Designing a minibinder against a methyltransferase DNA binding domain protein

The target is an Actinomycetota protein containing a methylated-DNA-[protein]-cysteine S-methyltransferase DNA binding domain.

Target sequence, possibly a single domain: MTLTGSRLSAERSNVSDRSGLTSFEVDVAAVLDQLREGEVVTYGEVAAEAGHPGAARAVGSLLSRLPDAGFCWWRVVTATGRLAPDCEQEQAERLRAEGVEVVDGRVRGLSRYA

Starting minibinder, 82 residues: MSLEEILELMKKAKTFAEKRAAALAVFAYYEERVGSKEEVARKVEAWLRENESKIPPSILRLMAAELRRLKKKIEEERRRAQ

The two are predicted to dock like this:
Amino acid sequence: MTLTGSRLSAERSNVSDRSGLTSFEVDVAAVLDQLREGEVVTYGEVAAEAGHPGAARAVGSLLSRLPDAGFCWWRVVTATGRLAPDCEQEQAERLRAEGVEVVDGRVRGLSRYA
Amino acid sequence: MSLEEILELMKKAKTFAEKRAAALAVFAYYEERVGSKEEVARKVEAWLRENESKIPPSILRLMAAELRRLKKKIEEERRRAQ
């Protein structure tokens, strides 16, 4: 496998078998694949559900490194509900399309009406 | 299963699947007892208001998500029926 300037295309075409993921990354992927429309979780909750409490930053790194792997990355926010700075507008648009209230780059706290 | 038993399941749920099953059980409880999506939404909202402090935050978010999806479906059906 080449890991040069064209490796992203080759890896994307082979991402379905996921043979290059660590056991941690496989566990995180399994958790993310369970999320449904309108469900919002935190990086820490994903890490804990995957069996790795305290690994919130590693969840964020996975999502940043594999943006085209089909993960529902927009459904994951910080503990205070903040969106990812690098993709805030797109994340907000996707969340709003799923009925989630987003104000000032933050998912609003729990609201039965949102 | 009673709503009290569902609350006990919520307290014990560990995996996302268990948490979602407990969250959805409240909706199923009312679906079996009332005749419309609108009434289910109203009953779940009232129940959440009364029991919010007893429900783990992760399950509250799952129930809020399901309630939003239900309300969106109600509005879509109302709009199409005009």

The site centres on a target loop, Leu35 to Thr42, with the acidic Glu45 and Glu49 on a neighbouring helix. It extends to the stretches around Val100 and from Gly109 to Tyr113. The binder initially meets it mainly through helix 2 (Phe16, Arg20) and helix 4 (Arg61, Leu62, Ala65, Arg68).

All structures and binding outcomes here come from computation, not experiment. Each candidate is made from the baseline, the best design so far, and compared with it. Mutations are always in the binder.

1. Is a candidate with Leu60 to Arg and Arg61 to Tyr expected to keep, gain or lose binding? Prediction: likely to lose binding. In the baseline, Leu60 has no steady contact, while Arg61 hydrogen-bonds to the target's Val40 backbone, forms a salt bridge with its Glu45 and rests against its Leu110. The candidate cannot be placed reliably on the target, and the effects of the two mutations cannot be separated.

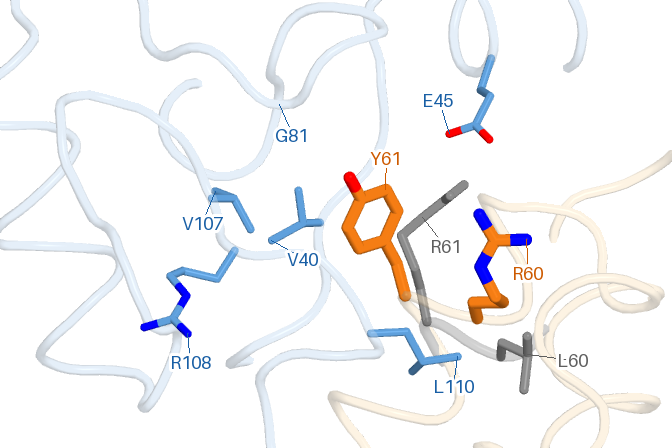
Leu60 to Arg and Arg61 to Tyr, with old side chains gray, new ones orange and target residues, including Val40, Glu45 and Leu110, blue. These views use one predicted model apiece and draw its polar contacts as dashes; a bond that most other predictions lack is treated as absent in the text.

2. Does Arg68 to Lys strengthen binding? Prediction: no, binding gets weaker. Arg68 hydrogen-bonds to the backbone of target Gly38, whereas lysine only grazes Gly99. Binder Phe16 also loses contact with target Val31 and Val41. Since the charge is unchanged, arginine's reach and hydrogen-bonding geometry probably matter.

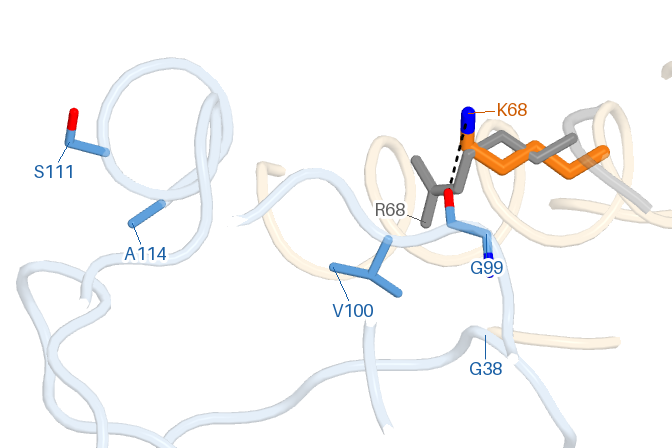
Arg68 to Lys, with target Gly38, Gly99 and Val100.

3. What does Arg61 to Thr mean for target engagement? Prediction: probably weaker engagement. Threonine only brushes target Val40 and Glu45. Short and neutral, it replaces neither the backbone hydrogen bond nor the salt bridge, which likely accounts for the decline.

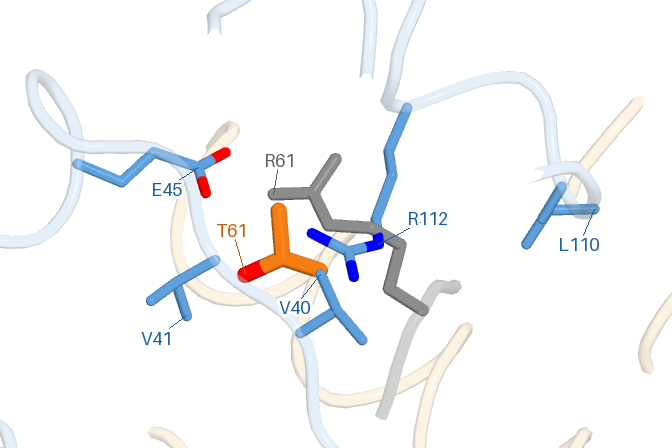
Arg61 to Thr, with target Val40, Glu45 and Leu110.

4. Is binding up, down or flat after Arg61 to Tyr and Leu67 to Met? Prediction: down. Tyrosine lies against target Val40 and Val107 without arginine's polar bonds, and Met67, also on helix 4, just reaches target Leu110. The binder shifts, bringing its Leu48 and Ala64 onto Leu110 and its Ser58 into a hydrogen bond with target Glu45. These gains apparently fail to compensate.

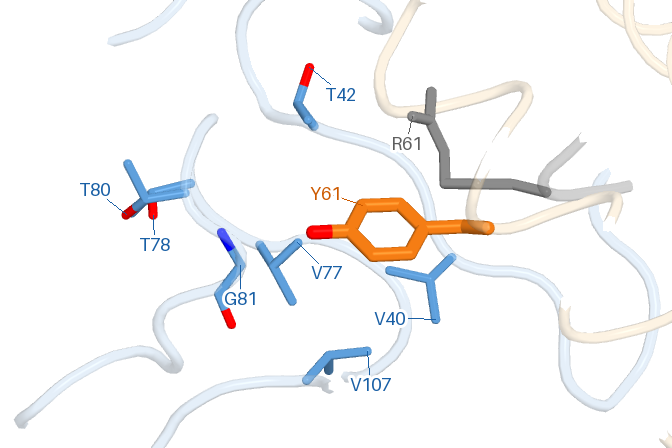
Arg61 to Tyr, with target Val40, Thr42 and Val107.

5. Would Lys72 to Arg be worth keeping? Prediction: yes, binding improves. Lys72, on helix 4, has no steady contact, while arginine lightly touches target Glu98. A longer positive side chain may suit this acidic edge, although so faint a contact explains little. This candidate becomes the baseline.

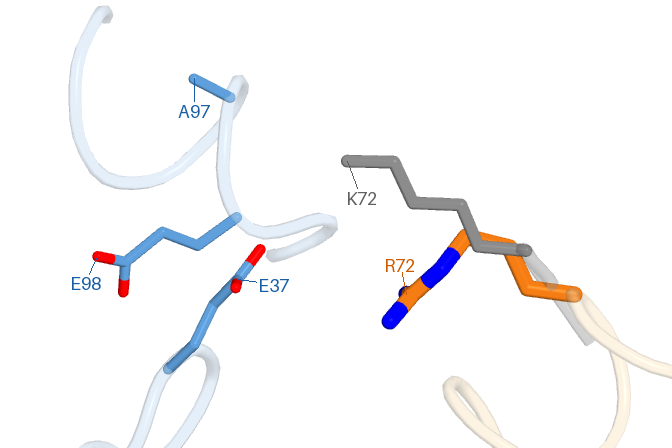
Lys72 to Arg, with target Glu37, Ala97 and Glu98.

6. Do Phe16 to Ser and Arg61 to Gln compromise recognition of the target? Prediction: yes, severely. Phe16 sits against target Val31, Leu35, Val41 and Glu49, and Arg61 bonds to target Val40 and Glu45. With both replaced, no dependable bound arrangement emerges. Removing a hydrophobic contact and a charge pair together plausibly undermines the hold of both helices.

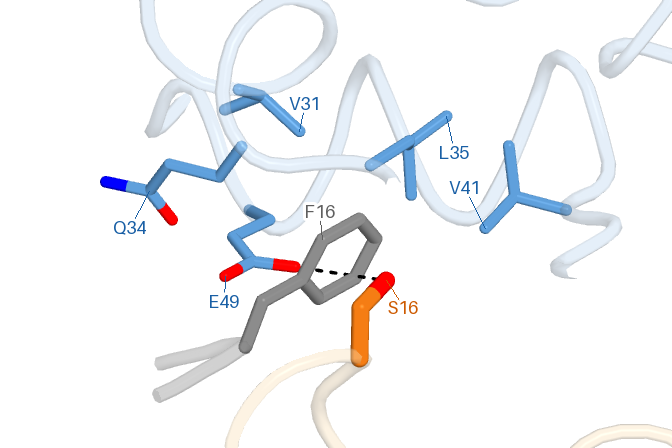
Phe16 to Ser, with target Val31, Leu35, Val41 and Glu49.

7. Should Ala17 to Tyr keep, gain or lose binding? Prediction: likely to lose binding. Ala17, on helix 2, skims target Gln34, but tyrosine finds no steady partner. Neighbouring Phe16 trades target Val31 and Val41 for Gln34. That lost hydrophobic packing may outweigh new contacts from binder Arg68 to target Val100 and from binder Arg72 to target Glu37.

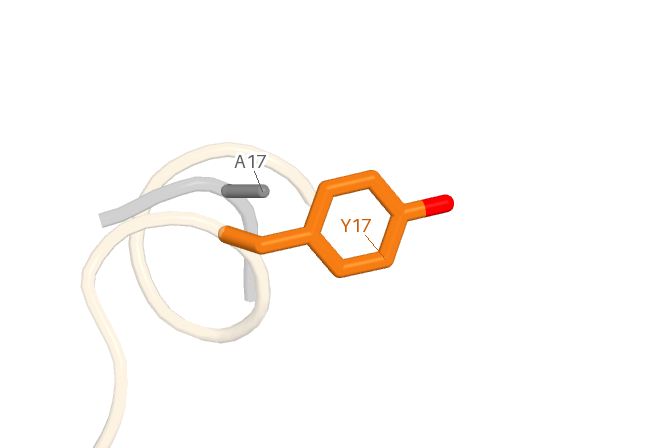
Ala17 to Tyr, with no target residue near enough to draw.

8. Does Ala65 to Leu make binding stronger? Prediction: no, it gets much weaker. Ala65 fits against target Glu39 in the central loop, and the leucine candidate has no trustworthy placement. There is probably room here for a methyl group but not for a branched side chain.

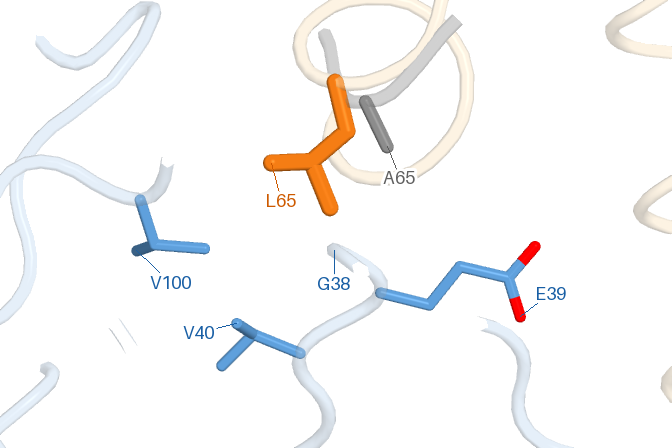
Ala65 to Leu, overlaid on the earlier design's pose, with target Gly38, Glu39, Val40 and Val100.

9. How does Phe16 to Leu affect target engagement? Prediction: probably stronger engagement. Leucine keeps the backbone hydrogen bond to target Glu49 and settles against Gln34 in place of the ring's broader contacts. Binder Arg68 also gains packing against target Val100. A smaller hydrophobic group may let the binder seat better, though the contacts do not establish this. The mutation joins the baseline.

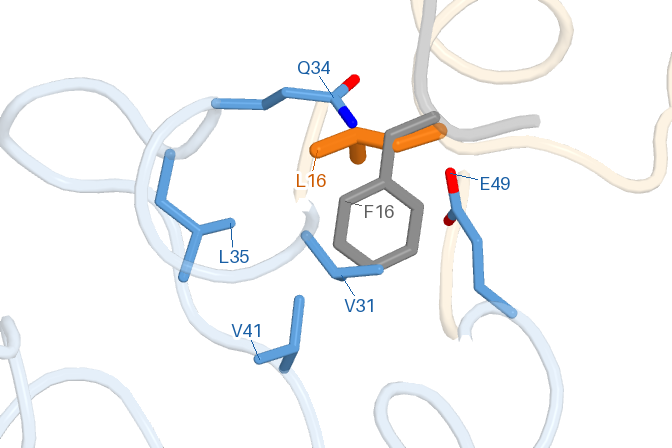
Phe16 to Leu, with target Val31, Gln34, Leu35 and Glu49.

10. Up, down or flat: where does binding go with Lys14 to Glu and Glu66 to Asp? Prediction: sharply down. Loop position 14 grazes target Glu49 before and after. On helix 4, Glu66 lightly touches target Arg36, whereas Asp66 sits near the like-charged target Glu39. Binder Arg68 leaves target Val100, while binder Leu67 meets Tyr113. Repulsion from the acidic surface is plausible, and either mutation could contribute.

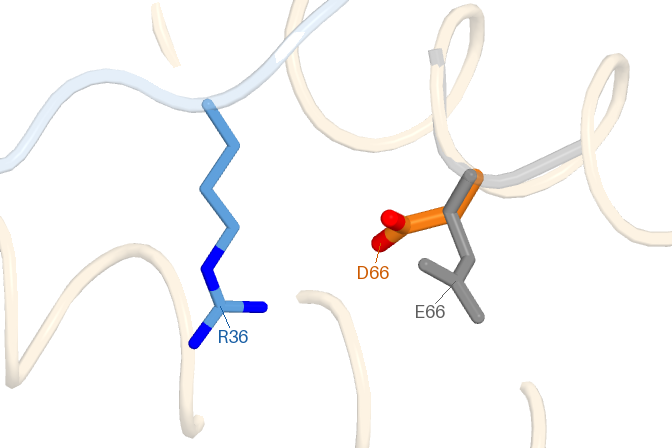
Glu66 to Asp, with target Arg36.

11. Is Ala64 to Tyr worth adopting? Prediction: no, binding declines greatly. Neither side chain makes a steady target contact from this helix 4 position. Binder Arg61 loses its packing against target Val40, while binder Arg69 gains a hydrogen bond to the Glu37 backbone. The contacts do not clearly explain so large a drop.

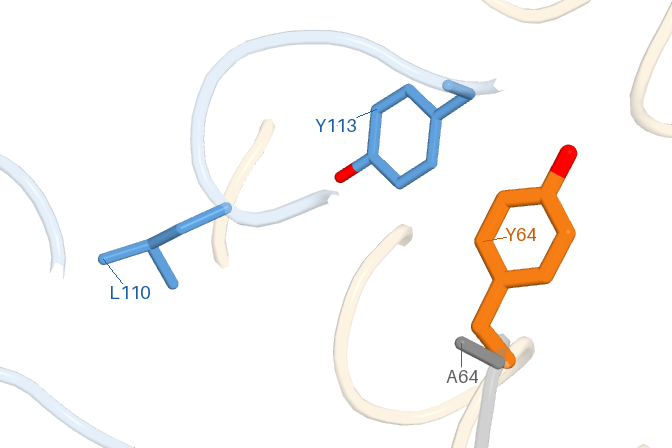
Ala64 to Tyr, with target Leu110 and Tyr113.

12. Do Arg20 to Ile and Leu60 to Gln impair recognition? Prediction: yes, greatly. Arg20 hydrogen-bonds to the target's Gln34 backbone, pairs with Glu39 and lies along Arg36 despite their shared charge. Isoleucine merely rests against Gln34. Leu60, which in this baseline contacts target Leu110 and Tyr113, loses both as glutamine. Binder Arg69 picks up a salt bridge to Glu39, apparently too little to offset losses in two regions.

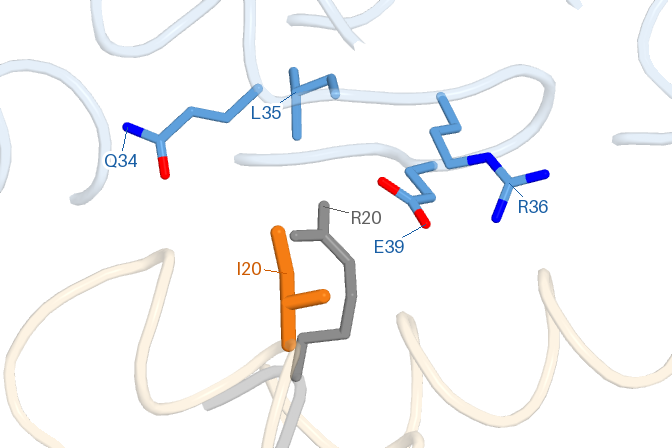
Arg20 to Ile, with target Gln34, Arg36 and Glu39.

13. Is Leu16 to Ala expected to keep, gain or lose binding? Prediction: likely to lose a great deal. Leu16 contacts target Gln34 and makes a backbone hydrogen bond to Glu49, but the alanine candidate cannot be positioned with confidence. Alanine has the same backbone, so the missing hydrophobic bulk is the likely cause.

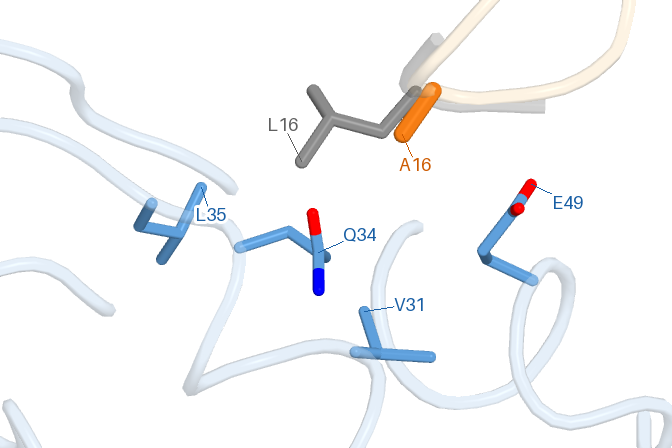
Leu16 to Ala, with target Gln34, Leu35 and Glu49.

14. Do Ala17 to Val and Arg61 to Glu strengthen binding? Prediction: no, it becomes far weaker. Position 17 only skims target Gln34 either way. Glu61 touches target Leu110 but gives up arginine's interactions with Val40 and Glu45. Reversing the charge near an acidic residue is the likelier cause, although valine is not tested alone.

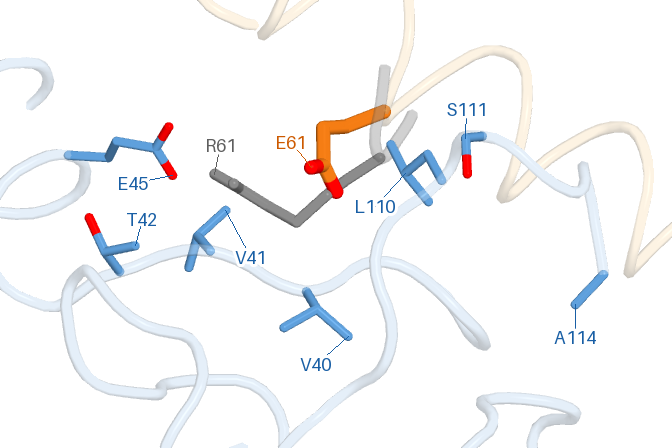
Arg61 to Glu, with target Val40, Glu45 and Leu110.

15. What follows for engagement from binder Glu45 to Tyr and Ser53 to Glu? Prediction: probably stronger engagement. Neither helix 3 position has a steady contact in the baseline. Tyr45 now lies against target Tyr113, while Glu53 stays unengaged. Binder Lys71 also meets Tyr113, and binder Arg69 bonds to the target's Glu37 backbone. Aromatic packing is a plausible reason, but neither mutation is isolated. Both enter the baseline.

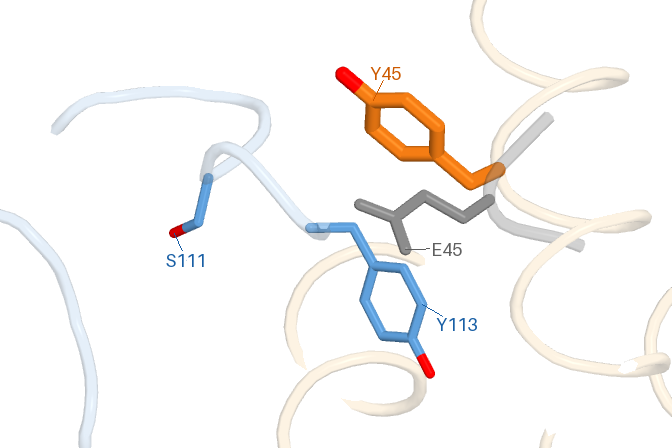
Binder Glu45 to Tyr, with target Ser111 and Tyr113.

16. On this new baseline, is binding up, down or flat after Ala64 to Tyr? Prediction: down. Alanine's faint contact with target Leu110 gives way to an equally faint one with Arg112. Binder Leu48 comes off Leu110, although binder Thr15 gains contact with target Glu49. The larger ring may disturb nearby packing.

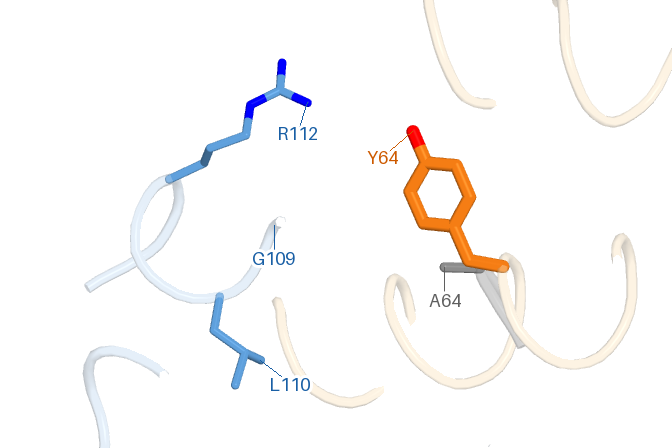
Ala64 to Tyr, with target Gly109, Leu110 and Arg112.

17. Would Ala13 to Val with Ala64 to Tyr be worth keeping? Prediction: no, binding declines. Loop position 13 has no steady contact in either form. Tyr64 now presses against target Leu110, but binder Leu48 and Leu60 lose that residue, and Arg61 loses its packing against target Val40. The ring seems to displace more useful contacts.

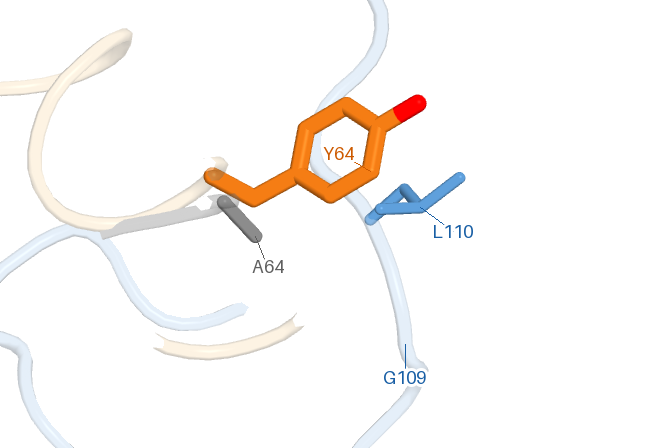
Ala64 to Tyr, with target Gly109 and Leu110.

18. Does Arg61 to Phe compromise recognition? Prediction: yes, severely. Phenylalanine lies against target Val40, Val107 and Gly109, and binder Ser58 gains a hydrogen bond to target Glu45. Arginine's backbone hydrogen bond and salt bridge are gone, however, which suggests that nonpolar packing cannot stand in for them.

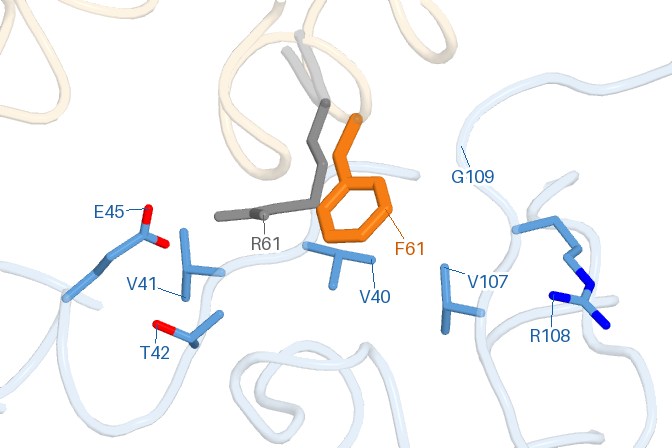
Arg61 to Phe, with target Val40, Glu45, Val107 and Gly109.

The best design overall is candidate 15, which carries Phe16 to Leu, Glu45 to Tyr, Ser53 to Glu and Lys72 to Arg. It is predicted to bind far better than the starting design, and its interface is modelled with confidence.

Final sequence: MSLEEILELMKKAKTLAEKRAAALAVFAYYEERVGSKEEVARKVYAWLRENEEKIPPSILRLMAAELRRLKRKIEEERRRAQ

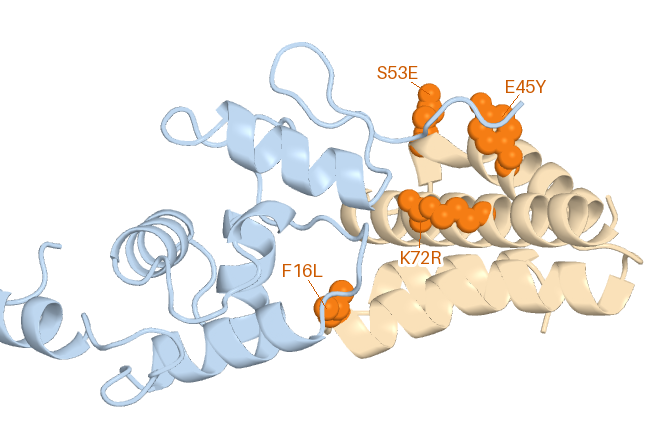
The final complex, with the target pale blue, the binder pale orange and side chains that differ from the start as orange spheres.

What does this target want from a binder? Along the central loop, the predictions favor arginines that reach backbone groups and acidic side chains. Binder Arg61, bridging target Val40 and Glu45, has the strongest support. Arg68 bonds to target Gly38 and Gly99 and does better than lysine. Arg20 engages target Gln34 and Glu39, though it is never changed alone, and Arg69 reaches target Glu37. Arginine is also preferred to lysine at binder position 72.

On either side, the predictions favor well-fitted hydrophobic groups. Leucine at binder position 16, against target Gln34 and Leu35, does better than phenylalanine or alanine. In the final model, binder Leu48 and Leu60 cover target Leu110, while binder Ala41, Tyr45 and Lys71 gather around target Tyr113.

The predictions also favor keeping alanine at binder positions 17, 64 and 65, the last of which joins Leu62 against target Glu39. They argue against bulky side chains at those positions, against replacing Arg61 and, more tentatively, against bringing negative charge closer to the target's glutamates.